# Reading a Nanobody Interface on a Vibrio GTP-Binding Protein

The target is a GTP-binding protein from Vibrio, and the binder is a nanobody.

Target sequence: MIKDDRPFHPMRLWEACHQHLTKGVFRSKGFFWFPTRDDVSLLWSQANGNVGLEVTGFWRASVIEDESQNFTIEHKQRLQDKIDSVESRFGDRRCRLTVIGQENEVDNFIDALQACFLNEQELKQWRNGASFEDPWPNKATKLKQHLCY

Starting design, the first incumbent: QVQLVESGGGVVQPGRSLRLSCAASGSISSIDVMGWYRQAPGKQRELVASINTDDGSTNYADSVKGRFTISRDNSKNTMYLQMNSLKPEDTAVYYCYAFDLGDSDSDDEPPYGYWGQGTQVTVSS

Every structure and outcome here is computed; no assay has tested any of these designs.

## CDR3 against the target's Phe58 strand

Trial 1. Three substitutions fall in CDR3, the binder's long third loop: phenylalanine 99 to serine, aspartate 103 to tyrosine and glycine 113 to valine. Phe99 rests against the target's Val63 and Phe71, Asp103 makes only slight contact with Arg60, Arg78 and Lys82, and Gly113 pairs backbone to backbone with Thr56. What happens to binding?

Prediction: the trio is expected to hurt, so the starting design stays the incumbent. Ser99 has no steady contact. Tyr103 gains a backbone hydrogen bond to the target's Arg60, and Val113 keeps its Thr56 pairing while adding contact with Gly57 and Phe58. The likely cost is the hydrophobic contact lost at 99, though the three changes are not separated.

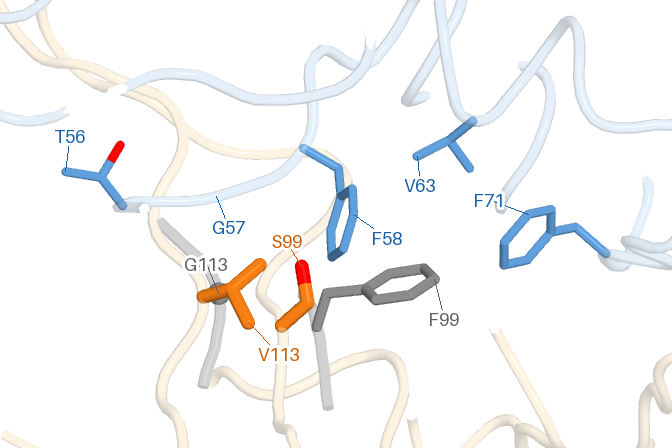
Close-up of glycine 113 to valine and phenylalanine 99 to serine, with the old side chains gray, the new ones orange and the target's Thr56, Gly57, Phe58, Val63 and Phe71 blue. The close-ups each come from a single predicted structure, whose polar contacts are dashed; a bond that most other predictions lack is treated as absent in the text.

Trial 2. Serine 50 to tyrosine, in CDR2, joins proline 110 to valine and proline 111 to glutamine, in CDR3. Ser50 hydrogen-bonds to the target's Gln69. Pro110 touches Phe31 and Thr56; Pro111 lies against Ser41, Phe58 and Trp59, with a backbone hydrogen bond to Thr56. Can the interface absorb all three?

Prediction: this combination is expected to hurt badly, and the incumbent is unchanged. The model settles on no reliable binding pose, so there are no new contacts to read. Polar Gln111 may suit the surroundings of Phe58 and Trp59 poorly, but nothing isolates it.

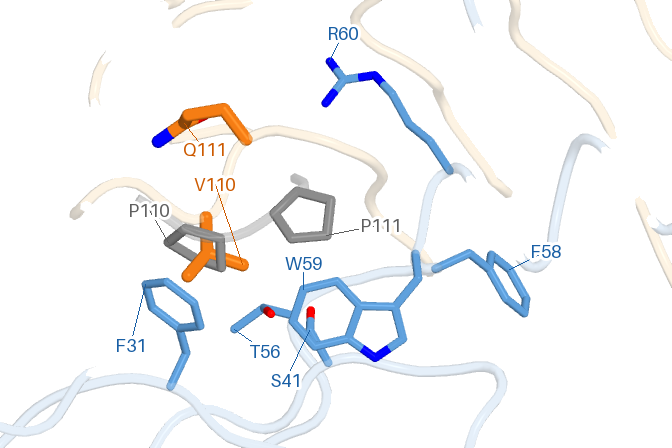
Close-up of proline 111 to glutamine and proline 110 to valine, with the target's Phe31, Ser41, Thr56, Phe58, Trp59 and Arg60.

Trial 3. The substitutions are leucine 101 to tryptophan, proline 111 to phenylalanine and glycine 113 to histidine. Leu101 lies against the target's His75 and Leu79; Pro111 and Gly113 have the contacts already described. Does more aromatic surface pay?

Prediction: large harm is expected, and the starting design remains the incumbent. Again the predicted pose is unreliable. All three new side chains are bigger, so crowding is a reasonable suspicion, without showing which one matters.

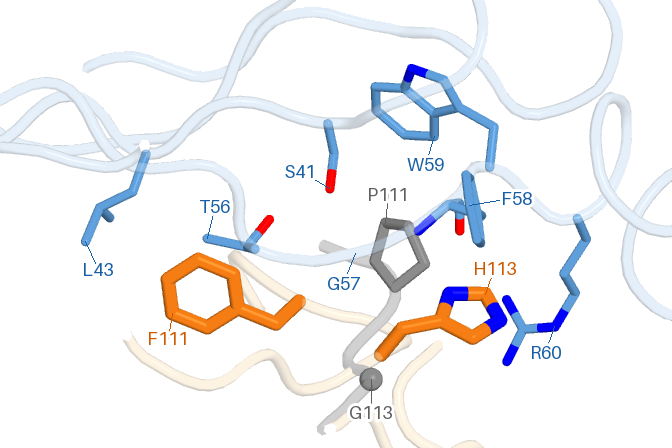
Close-up of proline 111 to phenylalanine and glycine 113 to histidine, with the target's Ser41, Leu43, Thr56, Gly57, Phe58, Trp59 and Arg60.

Trial 4. Aspartate 54 to glycine, in CDR2, comes with proline 111 to valine and glycine 113 to lysine. Asp54 only grazes the target's His75, while Pro111 and Gly113 hold their places beside Phe58 and Thr56. Which way does the balance tip?

Prediction: neither way, as the trio is expected to make little difference, and the incumbent stays. The pose shifts. Val111 pairs through its backbone with the target's Phe58 and touches Phe58, Arg60 and Val63; Lys113 lies against Phe58; Gly54 has no steady contact. Elsewhere, the binder's Asn52 reaches Thr72 and His75, but Arg45 loses its salt bridge with Asp39. Gains and losses plausibly offset each other.

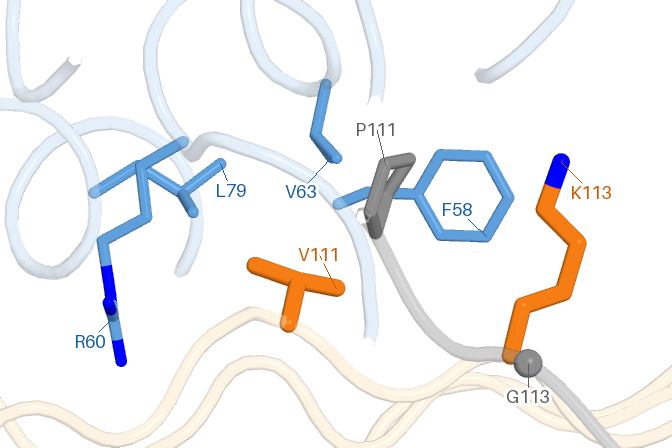
Close-up of proline 111 to valine and glycine 113 to lysine, the old binder laid onto the new pose, with the target's Phe58, Arg60, Val63 and Leu79.

## CDR2 beside the target's Gln69 and Asn70

Trial 5. A single substitution, serine 50 to arginine, replaces the small side chain that hydrogen-bonds to the target's Gln69. Is a long, charged one better here?

Prediction: it is expected to leave binding about where it was, and the incumbent holds. Arg50 lies against Gln69 without the hydrogen bond. Nearby, the binder's Asp54 now rests on His75, and Ser57 hydrogen-bonds to the backbone of Asn70. One set of modest contacts seems to replace another.

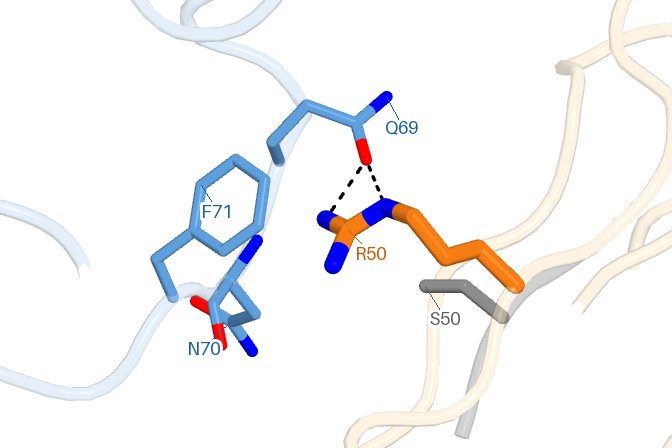
Close-up of serine 50 to arginine, with the target's Gln69, Asn70 and Phe71.

Trial 6. Asparagine 52 to glutamine and aspartate 55 to tyrosine are in CDR2; tyrosine 97 to phenylalanine is in CDR3. Asn52's side chain hydrogen-bonds to the backbone of the target's Asn70, Asp55 just reaches Thr72, and Tyr97 both touches Phe58 and hydrogen-bonds to its backbone. How much do these polar contacts matter?

Prediction: little, since no real change is expected from the set, and the incumbent is kept. Gln52 makes only light contact around Asn70 to Thr72 and His75, Tyr55 finds no steady partner, and Phe97 still lies against Phe58. Keeping an aromatic ring at 97 may soften the loss of the hydrogen bonds.

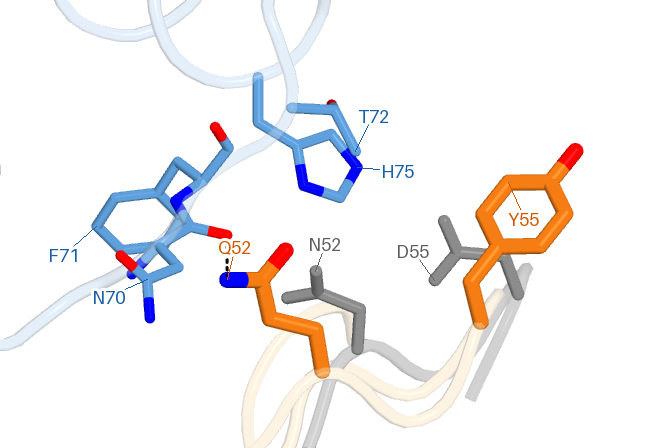
Close-up of asparagine 52 to glutamine and aspartate 55 to tyrosine, with the target's Asn70, Phe71, Thr72 and His75.

## CDR3 from its tip to its far end

Trial 7. Glycine 102 to threonine, proline 110 to glutamate and glycine 113 to phenylalanine are made together. Gly102 sits lightly near the target's Arg78, Pro110 touches Phe31 and Thr56, and Gly113 pairs with Thr56. What do a charge and two larger side chains do?

Prediction: serious harm is expected, with no dependable pose, and the starting design is still the incumbent. Glu110 would put a negative charge where proline meets Phe31, a plausible mismatch, but the blame cannot be divided.

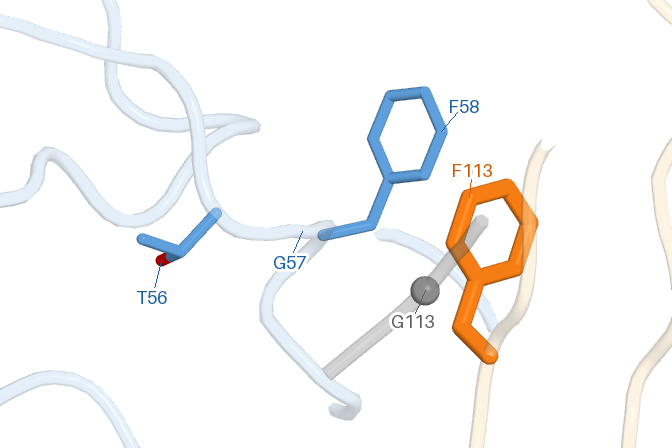
Close-up of glycine 113 to phenylalanine, with the target's Thr56, Gly57 and Phe58.

Trial 8. The substitutions are leucine 101 to tyrosine, serine 106 to aspartate and glutamate 109 to tryptophan. Leu101 touches the target's His75 and Leu79, Ser106 lies loosely near Lys82 and Arg94, and Glu109 hydrogen-bonds to Arg94 through its backbone. Is this exchange worthwhile?

Prediction: the three are expected to hurt, leaving the incumbent in place. Tyr101 gains a backbone hydrogen bond to the target's Arg60 and touches Leu79 and Lys82; Asp106 has no steady contact; Trp109 keeps the backbone bond. Away from these sites, the binder's Asp32 loses its salt bridge with Arg78 and Val33 its contact with Phe71, which may account for the cost.

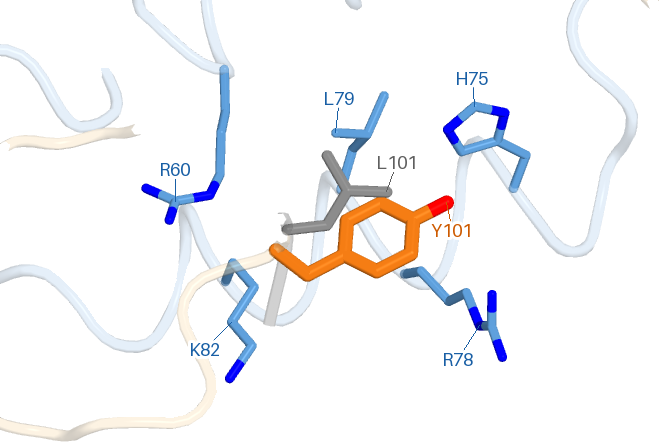
Close-up of leucine 101 to tyrosine, the old binder laid onto the new pose, with the target's Arg60, His75, Arg78, Leu79 and Lys82.

Trial 9. Glycine 113 to lysine is made alone, at the position whose backbone pairs with the target's Thr56. What can lysine add beside Phe58?

Prediction: this substitution is expected to help, and the Lys113 design becomes the incumbent. Lys113 lies against the target's Phe58 in place of the Thr56 pairing. The pose shifts, bringing the binder's Asn52 to Thr72 and His75 and costing Arg45 its salt bridge with Asp39. Lysine's long hydrocarbon stretch probably suits the aromatic ring, whereas glycine has no side chain to offer.

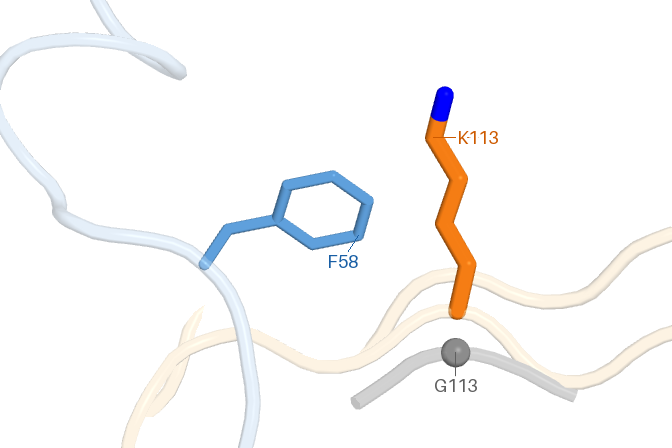
Close-up of glycine 113 to lysine, the old binder laid onto the new pose, with the target's Phe58.

Trial 10. In the new incumbent, Gly102 makes a backbone hydrogen bond to the target's Arg78. Glycine 102 to glutamate is the only substitution. Does placing a negative charge beside arginine pay?

Prediction: it is expected to hurt badly, so the Lys113 design stays. Glu102 does form a salt bridge with the target's Arg78, yet the pose shifts and the binder's Asn52 loses Thr72 and His75. Arg45 even regains its bridge to Asp39, so the contacts only partly explain the size of the fall.

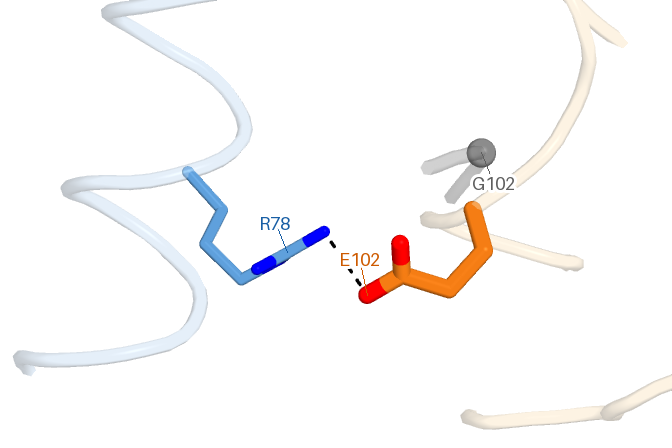
Close-up of glycine 102 to glutamate, the old binder laid onto the new pose, with the target's Arg78.

Trial 11. Aspartate 55 to tyrosine is combined with leucine 101 to phenylalanine and tyrosine 112 to histidine. Asp55 skims the target's Thr72, Leu101 now touches Phe71 and His75, and Tyr112 lies against Thr56 and Gly57. Do the new rings fit?

Prediction: great harm is expected, no reliable pose emerges, and the incumbent is retained. Tyr55 was also present in trial 6, which changed little, so suspicion leans towards positions 101 and 112, without separating them.

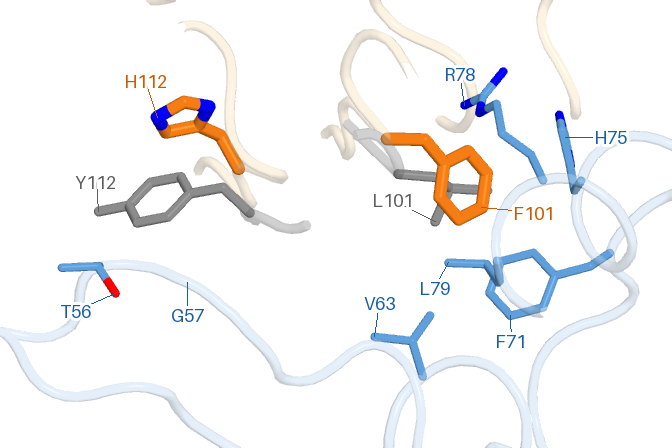
Close-up of leucine 101 to phenylalanine and tyrosine 112 to histidine, the variant laid onto the earlier design's pose, with the target's Thr56, Gly57, Val63, Phe71, His75, Arg78 and Leu79.

## Acidic side chains facing the target's basic patch

Trial 12. Aspartate 32 to asparagine, in CDR1, joins asparagine 52 to serine and aspartate 107 to proline. Asp32 bridges to the target's Arg78 and touches His75; Asn52 hydrogen-bonds to the backbone of Asn70 and touches Thr72 and His75; Asp107 bridges to Lys82 and Arg94. Are these contacts expendable?

Prediction: not as a group, for a heavy loss is expected and the incumbent stands. Asn32 keeps only His75, Ser52 has slight contact with Thr72, and Pro107 has no steady partner. Losing two negative charges that face basic target residues is the likeliest reason.

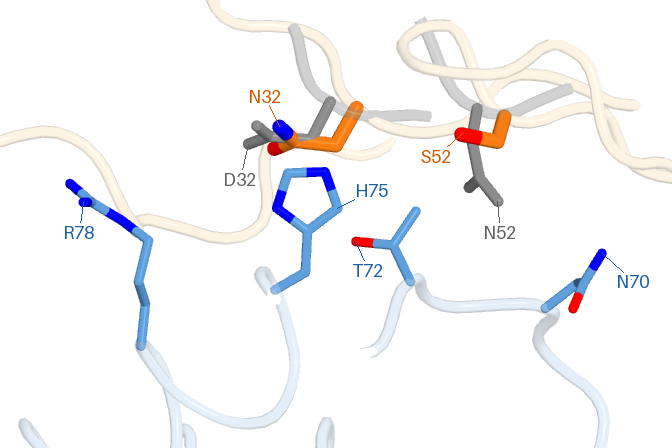
Close-up of asparagine 52 to serine and aspartate 32 to asparagine, with the target's Asn70, Thr72, His75 and Arg78.

## The far end of CDR3 and its neighbours

Trial 13. Proline 110 to phenylalanine is made alone. In the incumbent, Pro110 touches only the target's Gly57. Is there room for a large ring?

Prediction: there seems to be, because the substitution is expected to help, and Phe110 is carried forward. It touches the target's Phe31, Ser41, Thr56, Gly57 and Trp59. A broad aromatic side chain probably suits a site containing two aromatic residues, even though the binder's Asp107 gives up its bridge to Lys82.

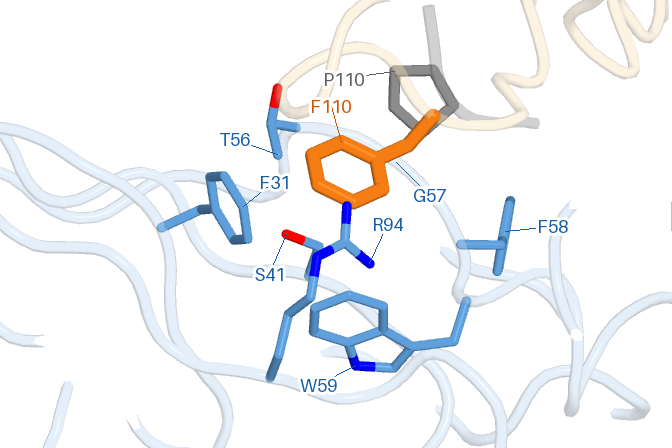
Close-up of proline 110 to phenylalanine, with the target's Phe31, Ser41, Thr56, Gly57, Phe58, Trp59 and Arg94.

Trial 14. Asparagine 52 to serine returns, now with phenylalanine 99 to methionine and proline 111 to valine. Asn52 has the contacts given in trial 12, Phe99 touches the target's Phe58, Val63 and Phe71, and Pro111 pairs by backbone with Phe58 while touching Phe58, Arg60 and Val63. What does the set do?

Prediction: together they are expected to help, and all three join the incumbent. Ser52 makes only slight contact with Thr72 and His75, Met99 keeps Phe71 alone, and Val111 preserves every contact of Pro111. The binder's Leu101 gains a backbone hydrogen bond to Arg60. These contacts do not clearly explain the gain, and no single substitution can claim it.

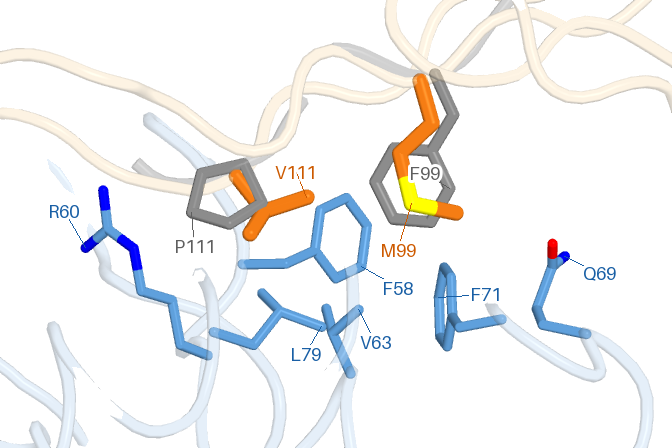
Close-up of proline 111 to valine and phenylalanine 99 to methionine, with the target's Phe58, Arg60, Val63, Gln69, Phe71 and Leu79.

Trial 15. The substitutions are aspartate 54 to lysine, leucine 101 to methionine and lysine 113 to methionine. Asp54 hydrogen-bonds to the target's His75 and touches it, Leu101 touches His75 and Leu79 with its backbone bonded to Arg60, and Lys113 lies on Phe58. Does the interface tolerate this set?

Prediction: it is expected to hurt badly, so the incumbent from trial 14 remains. Met101 and Met113 keep the contacts of the residues they replace, but Lys54 has only slight contact with the target's Glu74, His75 and Arg78. The lost His75 bond, with a positive charge now near Arg78, is the clearest candidate, though not an isolated one.

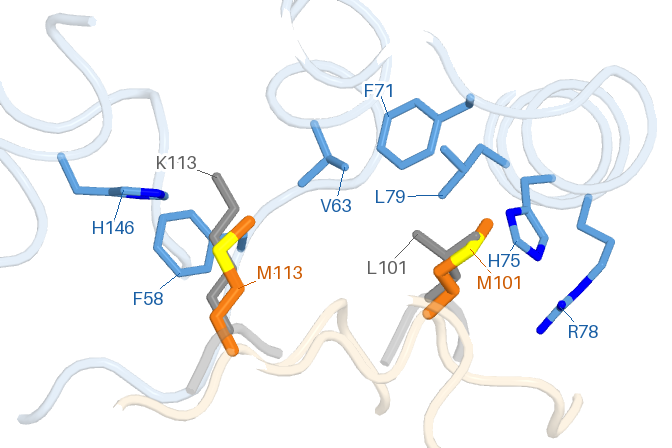
Close-up of leucine 101 to methionine and lysine 113 to methionine, with the target's Phe58, Val63, Phe71, His75, Arg78, Leu79 and His146.

## The whole interface

The best design overall is the incumbent from trial 14, carrying Ser52, Met99, Phe110, Val111 and Lys113. It is predicted to be far better than the starting design.

Final design: QVQLVESGGGVVQPGRSLRLSCAASGSISSIDVMGWYRQAPGKQRELVASISTDDGSTNYADSVKGRFTISRDNSKNTMYLQMNSLKPEDTAVYYCYAMDLGDSDSDDEFVYKYWGQGTQVTVSS

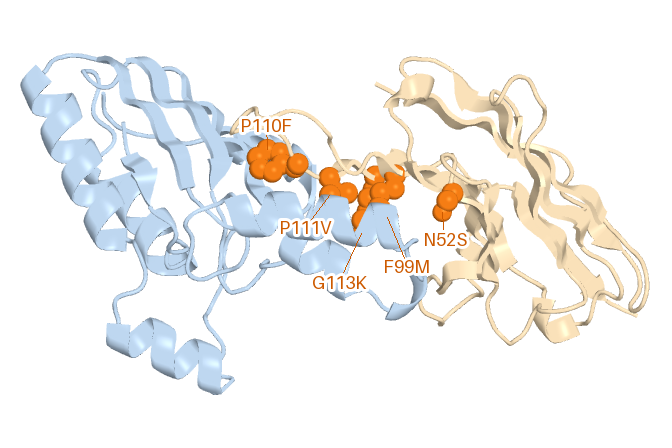
The whole final complex, target pale blue and binder pale orange, with the side chains that differ from the start as orange spheres.

## What this target wants from a binder

The predictions favor a CDR3 that covers the target's Phe58 strand and the aromatic residues beside it. The best-supported choices, each tested alone, are a large aromatic at 110, reaching Phe31 and Trp59, and lysine at 113, lying along Phe58. Position 111 accepts compact, hydrophobic proline or valine; glutamine and phenylalanine there appear only in failing sets. Position 99 seems to want a hydrophobic side chain, phenylalanine or methionine, against Phe71.

Leucine at 101 is the safest choice against His75 and Leu79: tryptophan, tyrosine, phenylalanine and methionine all occur in losing combinations, though none was tried alone. Acidic residues suit the basic patch when well placed, as with Asp32 near Arg78 and Asp107 near Arg94 and Arg96. Asp54, beside His75, also looks worth keeping, with less certainty.

Charge alone is not enough. Gly102 is best left as glycine, since glutamate there is expected to hurt badly despite its salt bridge. CDR2 positions 50 and 52 look more forgiving: arginine at 50 changes little, and glutamine or serine at 52 occurs in sets that hold steady or improve. Above all, the predictions advise against polar or charged side chains in the hydrophobic contacts, and against adding bulk at several CDR3 positions at once.